A nanobody against a BON domain-containing protein

The target was a BON domain-containing protein from an Acidobacteriota bacterium, possibly a single domain of it. Its binding site spanned helices, strands and loops, mixing hydrophobic side chains with charged ones. Every structure and binding outcome here came from prediction, and none was measured.

Target sequence: MEAEILSDGRVVLQGEVVRPTTSDDAENRVRRIESVSGVVNEIKVLSLSPRDSELRIALYRAIYDWNSPLFRYAMRAMPPIHIIVENGRVTLKGAVATQLESQLASNAANHVSGIFEVRNELRVDN

Starting nanobody: QVQLQESGGGLVQAGGSLRLSCTYSGQNMEEHAFGWFRQAPGKERETVATINLVGDFTQYADAVKGRFTISRDNAKDTVYLEMNSLKPEDTAVYYCASNLPWLGSRDYWNWGQGTQVTVSS

Co-folded model of the target and the binder:
């Protein structure tokens, strides 16, 4: 989850969680900070349907394939390519080192059966 | 709601073996990565072993490499830590934890209560 402080002292919370209480707790913690004038909570609570679960596993296998250059990212404790699935639509978030890696991730995701759309929101950090 | 429960701890002689189990309660175990952690009195919690969600990549702390093996059996909703050639310095409370690596969270989200392992010389 991420927080952005606005010039008027409001804090914008963003990200994805799987439990509503995680979102509520984050908002409550920030609201208790004396200098915070308000909280704009934009955290999305994901629905964990069995179908979306199957797609996430298939996407993980496709993106972090053993034969892919991206597999080196899977060896990290916190893989940097985040796979957000909602109703067959995929958003790739996070950061990769090169534009080629970003394209490889998108290409892998587009080849998974049952995906209606792939939105690539990866940053390229040089 | 995800819940984790460790079992299999106990007292064992140095050089002996022990198998810890971590029972997962919840939906979609196959989407979770798992880890075993330990904490001895007066020390910080440390990583022992981790296994990714597909089970094709594991990592181990140097101190346990070659002696401990992490595995997962999604059909039984269980993660295991096989501990061989145990030493007194392996004495600790062992915790199972899980996370959702595809979500981008930096920390393990779900923790078990822990099980005591005591290795006598």
């Amino acid at each position: 989850m991420e927080a952005e402080i606005l010039s008027d002292g409001r804090v914008v919370l963003q990200g994805e969680v799987v439990r509503p209480t995680t979102s509520d707790d984050a908002e409550n913690r920030v609201r208790r900070i004396e200098s915070v004038s308000g909280v704009v909570n934009e955290i999305k609570v994901l629905s964990l349907s069995p179908r979306d679960s199957e797609l996430r596993i298939a996407l993980y296998r496709a993106i972090y394939d053993w034969n892919s250059p991206l597999f080196r990212y899977a060896m990290r404790a916190m893989p940097p390519i985040h796979i957000i699935v909602e109703n067959g639509r995929v958003t790739l978030k996070g950061a990769v080192a090169t534009q080629l890696e970003s394209q490889l991730a998108s290409n892998a995701a587009n080849h998974v059966s049952g995906i209606f759309e792939v939105r690539n929101e990866l940053r390229v950090d040089n | 709601q995800v819940q984790l429960q460790e079992s299999g701890g106990g007292l064992v002689q140095a050089g002996g073996s022990l198998r810890l189990s971590c029972t997962y309660s919840g939906q979609n175990m196959e989407e979770h990565a798992f880890g075993w952690f330990r904490q001895a009195p007066g020390k910080e919690r440390e990583t022992v072993a981790t296994i990714n969600l597909v089970g094709d990549f594991t990592q181990y702390a140097d101190a346990v490499k070659g002696r401990f093996t992490i595995s997962r059996d999604n059909a039984k909703d269980t993660v295991y830590l096989e501990m061989n050639s145990l030493k007194p310095e392996d004495t600790a409370v062992y915790y199972c934890a899980s996370n959702l690596p595809w979500l981008g969270s930096r920390d393990y989200w779900n923790w078990g209560q822990g099980t005591q392992v005591t290795v006598s010389s």

All three of the nanobody's binding loops reached the site. CDR1 lay against target Ser53, Arg56 and Ile57, and CDR2 against target Tyr60, Arg61 and Met75. CDR3 met the target loops around Val18 and Pro79 and the strand at Ile83. Each variant was made by mutating the best nanobody so far, called the parent, and was compared with it.

The predicted effect of Val54→Leu was stronger binding. In CDR2, the valine had rested against target Tyr60 and Arg61, and the leucine kept the same partners. Longer by one carbon, it may have fitted more closely against the aromatic ring and the nonpolar stem of the arginine. This variant became the parent.

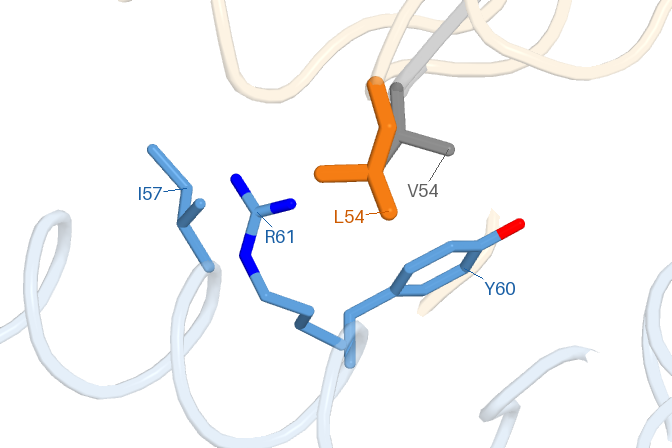
Val54→Leu beside target Ile57, Tyr60 and Arg61, with the old side chain gray, the new one orange and target residues blue. The close-ups each come from a single predicted structure, whose polar contacts are dashed; the text goes by what most predictions agree on, which may be fewer bonds.

For Leu53→Tyr with Trp109→Asp, predicted binding deteriorated sharply. In the parent, Leu53 of CDR2 lay against target Tyr60, while Trp109 of CDR3 only grazed target Ala77. The variant could not be placed reliably on the target. Tyrosine may have crowded its neighbor, or losing the tryptophan may have unsettled CDR3, but the two effects could not be separated.

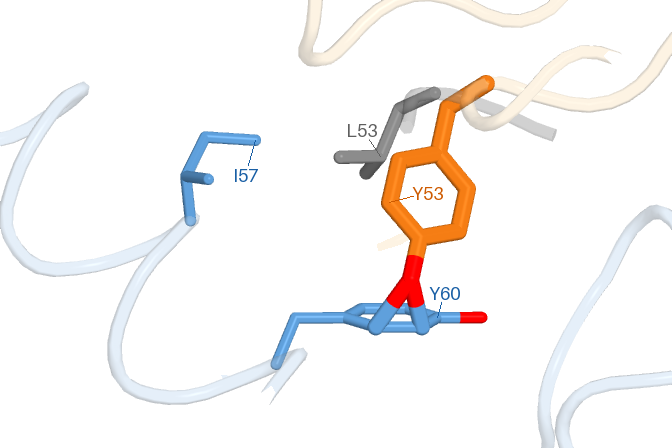
Leu53→Tyr with target Ile57 and Tyr60.

With Leu54→Met and Leu100→Ala introduced, the prediction showed much looser binding. The parent's Leu54 had contacted target Tyr60 and Arg61, and its Leu100, in CDR3, had covered target Val18. No dependable complex emerged. Alanine was perhaps too short to reach the valine, and flexible methionine may have fitted less snugly than leucine.

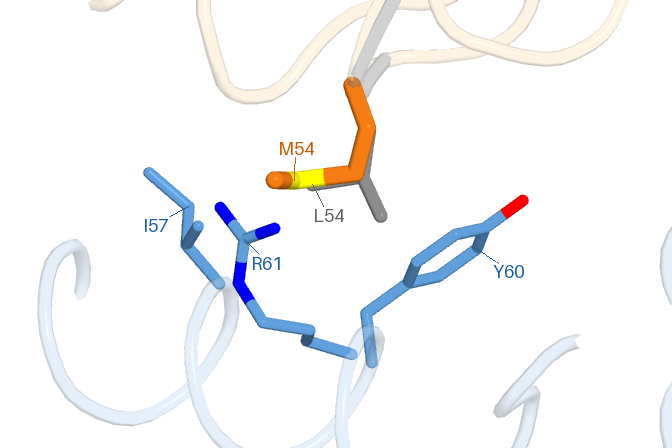
Leu54→Met near target Ile57, Tyr60 and Arg61, with the variant laid onto the parent's pose.

The expected effect of Phe57→Val with Leu103→Tyr was far weaker binding. Phe57 of CDR2 had nestled against target Phe71 and Met75, and Leu103 of CDR3 against target Glu16 and Val18. The variant's position on the target was uncertain. One hydrophobic side chain had shrunk and another had become bulkier and more polar, and either change could have spoiled the fit.

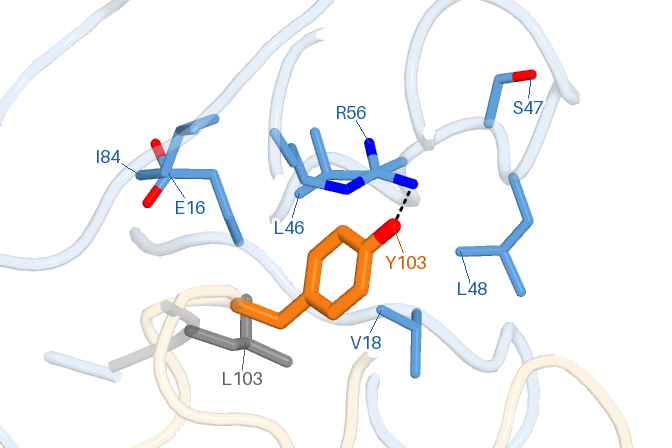
Leu103→Tyr among target residues including Glu16, Val18, Leu46 and Leu48.

For His32→Thr with Tyr108→Glu, computed binding fell below the parent's. Neither residue at CDR1 position 32 touched the target consistently. In CDR3, Tyr108 had leaned on target Val18, whereas the glutamate found no lasting partner. Binder Pro101 also lost target Tyr60, although binder Arg106 gained target Met1. Lost nonpolar packing was a plausible cause, but neither mutation was tested alone.

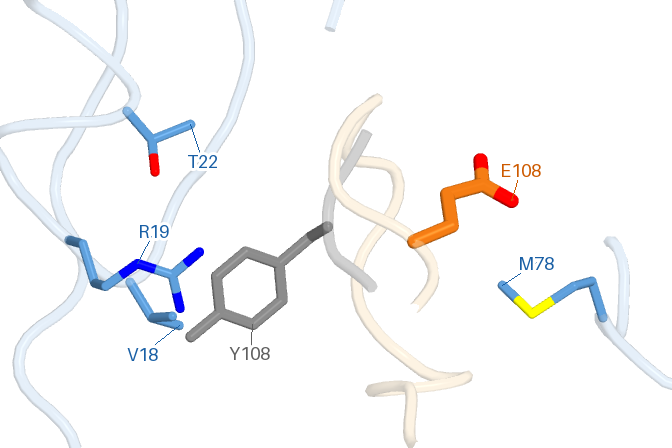
Tyr108→Glu with target Val18, Arg19, Thr22 and Met78.

When Leu103→Tyr was introduced alone, modelled binding became much looser. The leucine had fitted against target Glu16 and Val18, and with tyrosine there was no trustworthy binding arrangement. This spot probably could not accommodate a long, rigid ring. The mutation was enough to account for the earlier loss alongside Phe57→Val, leaving the valine's own effect unknown.

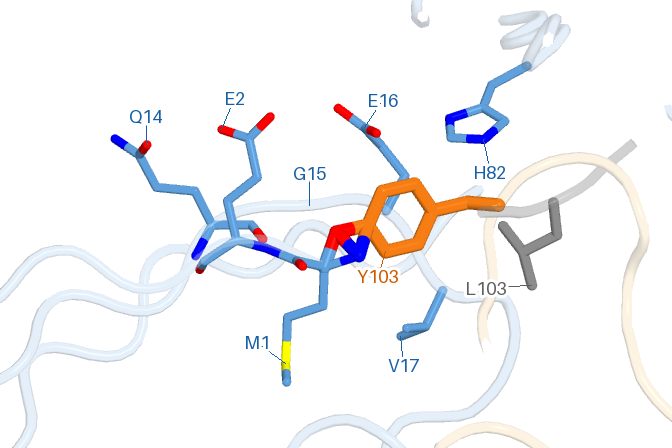
Leu103→Tyr among target residues including Glu16, Val17 and His82.

Leu100→Val with Gly104→Ser was predicted to weaken binding greatly. In the parent's CDR3, Leu100 met target Val18, and Gly104 brushed target Met1 and His82. The variant settled into no convincing position. Valine is hydrophobic but has less reach than leucine, while serine disfavors some backbone angles open to glycine, so packing, loop shape or both may have suffered.

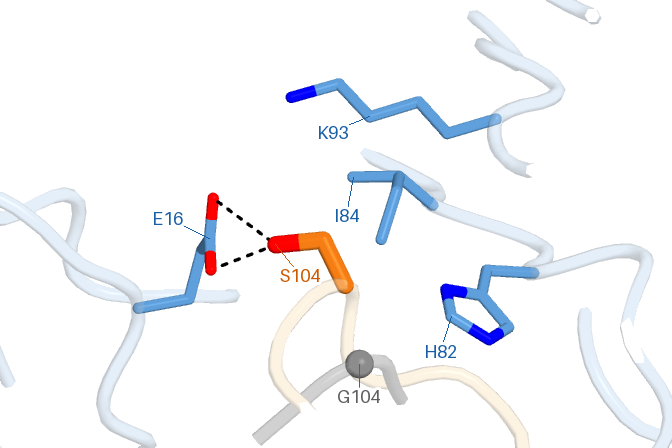
Gly104→Ser with target Glu16, His82, Ile84 and Lys93.

For Glu31→Leu, predicted binding dropped steeply. This CDR1 glutamate had formed a salt bridge with target Arg56 and a hydrogen bond with target Ser53, while lying against that serine and target Ile57. Leucine could supply neither polar interaction, and no reliable complex was found. The carboxylate thus seemed to help hold the loop against the helix.

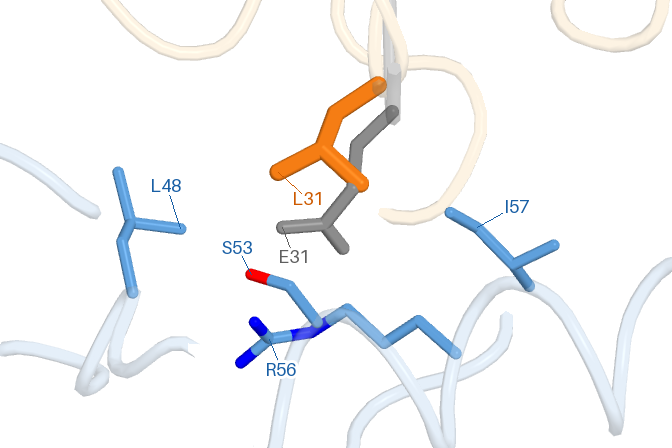
Glu31→Leu with target Leu48, Ser53, Arg56 and Ile57.

Introducing Pro101→Leu gave far looser binding in the prediction. The CDR3 proline had sat against target Tyr60 and Pro79, but the leucine variant could not be positioned with confidence. Proline offers a compact nonpolar surface and restricts the backbone. A larger, more flexible residue probably disturbed one or both of these roles.

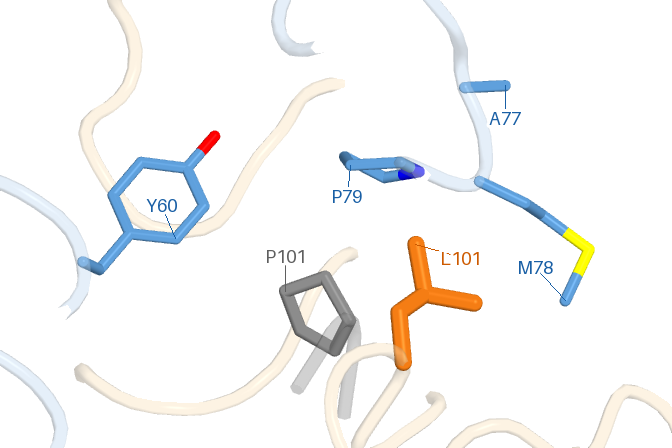
Pro101→Leu with target Tyr60, Ala77, Met78 and Pro79.

The predicted effect of Ala33→Asn with Arg106→Asp was stronger binding. Neither original residue had a consistent target contact in the parent. Afterward, Asn33 of CDR1 lightly touched target Tyr60 and Ala77, and Asp106 of CDR3 just reached target Met78. Such faint contacts did not explain the gain. Replacing a positive charge with a negative one may have suited a site bearing several arginines, but the credit belonged to the pair. Both mutations joined Leu54 in the new parent.

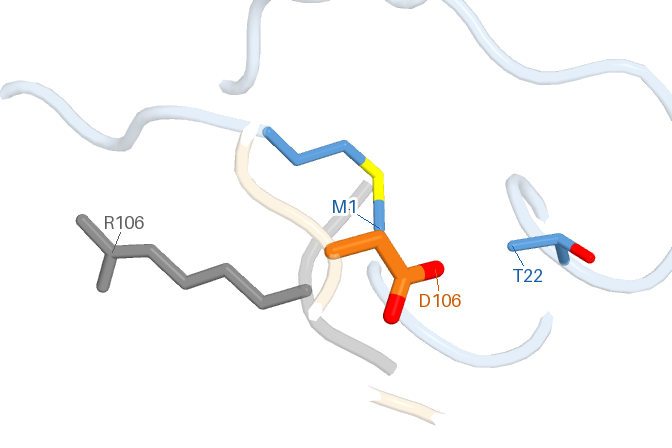
Arg106→Asp with target Met1 and Thr22.

For Glu30→Gln with Asp106→Ser, computed binding stayed about the same. In CDR1, Gln30 kept the glutamate's contact with target Ile57 and added a hydrogen bond to target Ser53. Binder Ser106 lay more fully against target Met78 than the aspartate had. These gains may have been minor, or offset by the loss of negative charge, and the parent was retained.

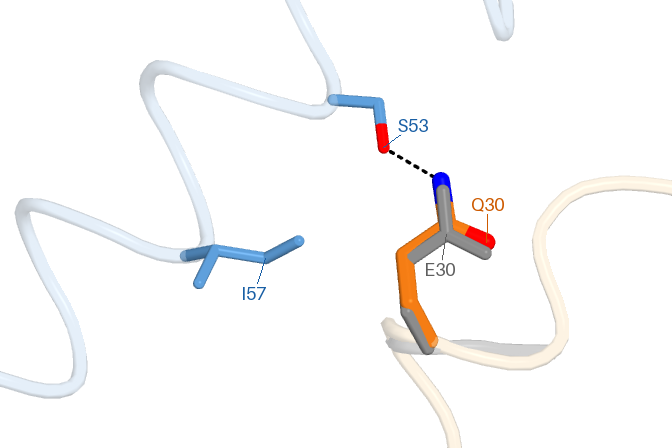
Glu30→Gln with target Ser53 and Ile57.

With Leu103→Lys and Ser105→Asn in CDR3, the prediction was for much looser binding. The parent's Leu103 lay along target Glu16, Val17 and Val18, while its Ser105 had no regular partner. The variant yielded no credible complex. Although lysine might have paired with the glutamate, burying its charge beside the valines was probably costly. A contribution from the asparagine could not be excluded.

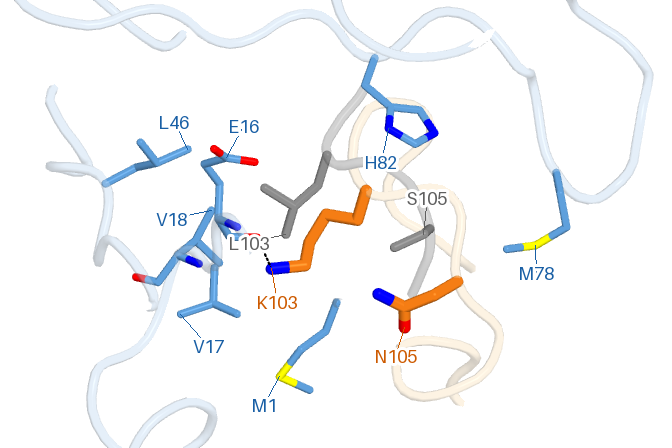
Leu103→Lys and Ser105→Asn among target residues including Glu16, Val17, Val18 and Met78.

The expected effect of Gly104→Glu was weaker binding. The CDR3 glycine had only skimmed target Met78 and His82, and the glutamate packed against the histidine. That fuller contact did not explain the loss. Strain in the loop, or the cost of partly removing a charge from water, may have outweighed it.

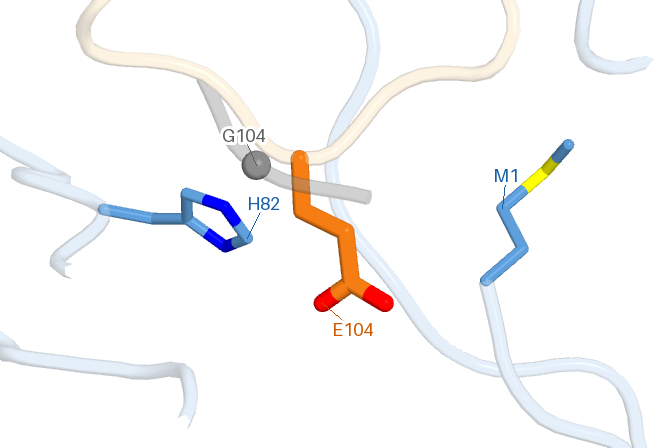
Gly104→Glu with target Met1 and His82.

For Asp107→Asn, modelled binding remained essentially unchanged. The CDR3 aspartate had made no persistent contact, whereas the asparagine rested on target Met78. Binder Ser105 now touched target Met1 and hydrogen-bonded to the backbone of target Glu16, and target Arg19 exchanged its hydrogen bond with binder Asn110 for one with binder Tyr108. The rearranged contacts brought no evident net benefit, and the mutation was not kept.

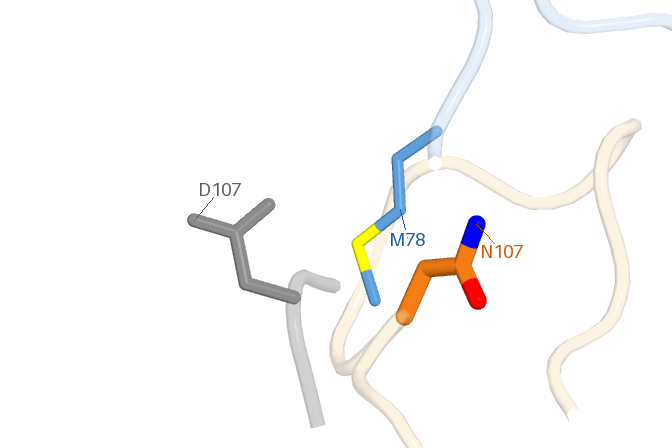
Asp107→Asn with target Met78.

Once Phe57→Pro and Ser105→Leu were introduced, predicted binding was far looser. Binder Phe57 had engaged target Phe71 and Met75, but the proline scarcely reached the methionine, and binder Leu105 made only a glancing contact with target Met1 where serine had no steady one. Binder Thr58 gained contact with target Met75, while binder Asn99 lost its hydrogen bond to the backbone of target Ala77. Removing the aromatic ring from a hydrophobic patch was a plausible cause, though either mutation could have distorted its loop.

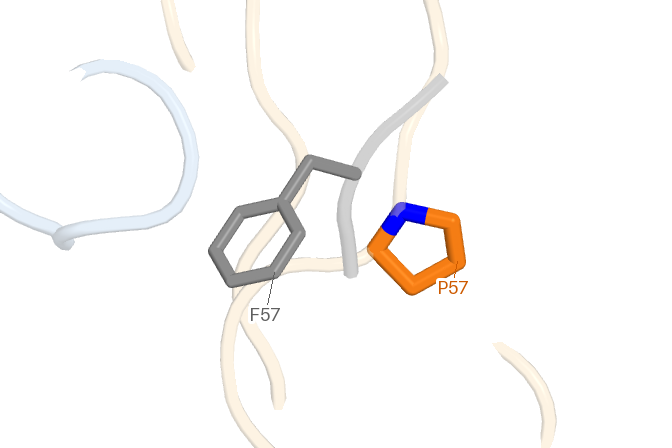
Phe57→Pro, with the parent laid onto the variant's pose and no target residue near enough to be drawn.

The best design overall carried Ala33→Asn, Val54→Leu and Arg106→Asp. It was predicted to bind far better than the starting nanobody, with moderate confidence in the modelled interface.

Final nanobody: QVQLQESGGGLVQAGGSLRLSCTYSGQNMEEHNFGWFRQAPGKERETVATINLLGDFTQYADAVKGRFTISRDNAKDTVYLEMNSLKPEDTAVYYCASNLPWLGSDDYWNWGQGTQVTVSS

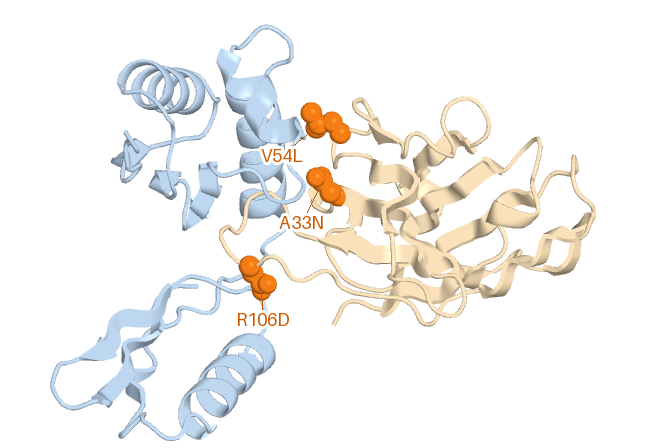
The final complex, with the target pale blue, the binder pale orange and side chains that differ from the start as orange spheres.

Along the target's helices, the predictions favored a glutamate at binder position 31 facing target Ser53 and Arg56, and leucine over valine at binder position 54 against target Tyr60 and Arg61. Binder Leu53 on target Tyr60 and aromatic binder Phe57 on target Phe71 and Met75 also seemed worth keeping, although they were changed only in double mutants.

In CDR3, the predictions favored proline at 101, glycine at 104 and a compact hydrophobic leucine at 103, and probably leucine at 100, with both leucines meeting target Val18. Binder Trp102 lay against target Leu48, Arg56 and Ile83 and shared a backbone hydrogen bond with the last, while binder Asn99 and Asn110 hydrogen-bonded to target Ala77 and Arg19, respectively. None of those three was mutated, so their importance was inferred from contacts alone. At the margins, binder Asn33 and Asp106 were favored as a pair.

The predictions argued against replacing binder Glu31 with a nonpolar residue, placing a bulky ring or probably a charge at binder position 103, enlarging binder Pro101 or Gly104, and, less certainly, shortening the hydrophobic side chains already against the target. Added contacts alone were no assurance of better predicted binding.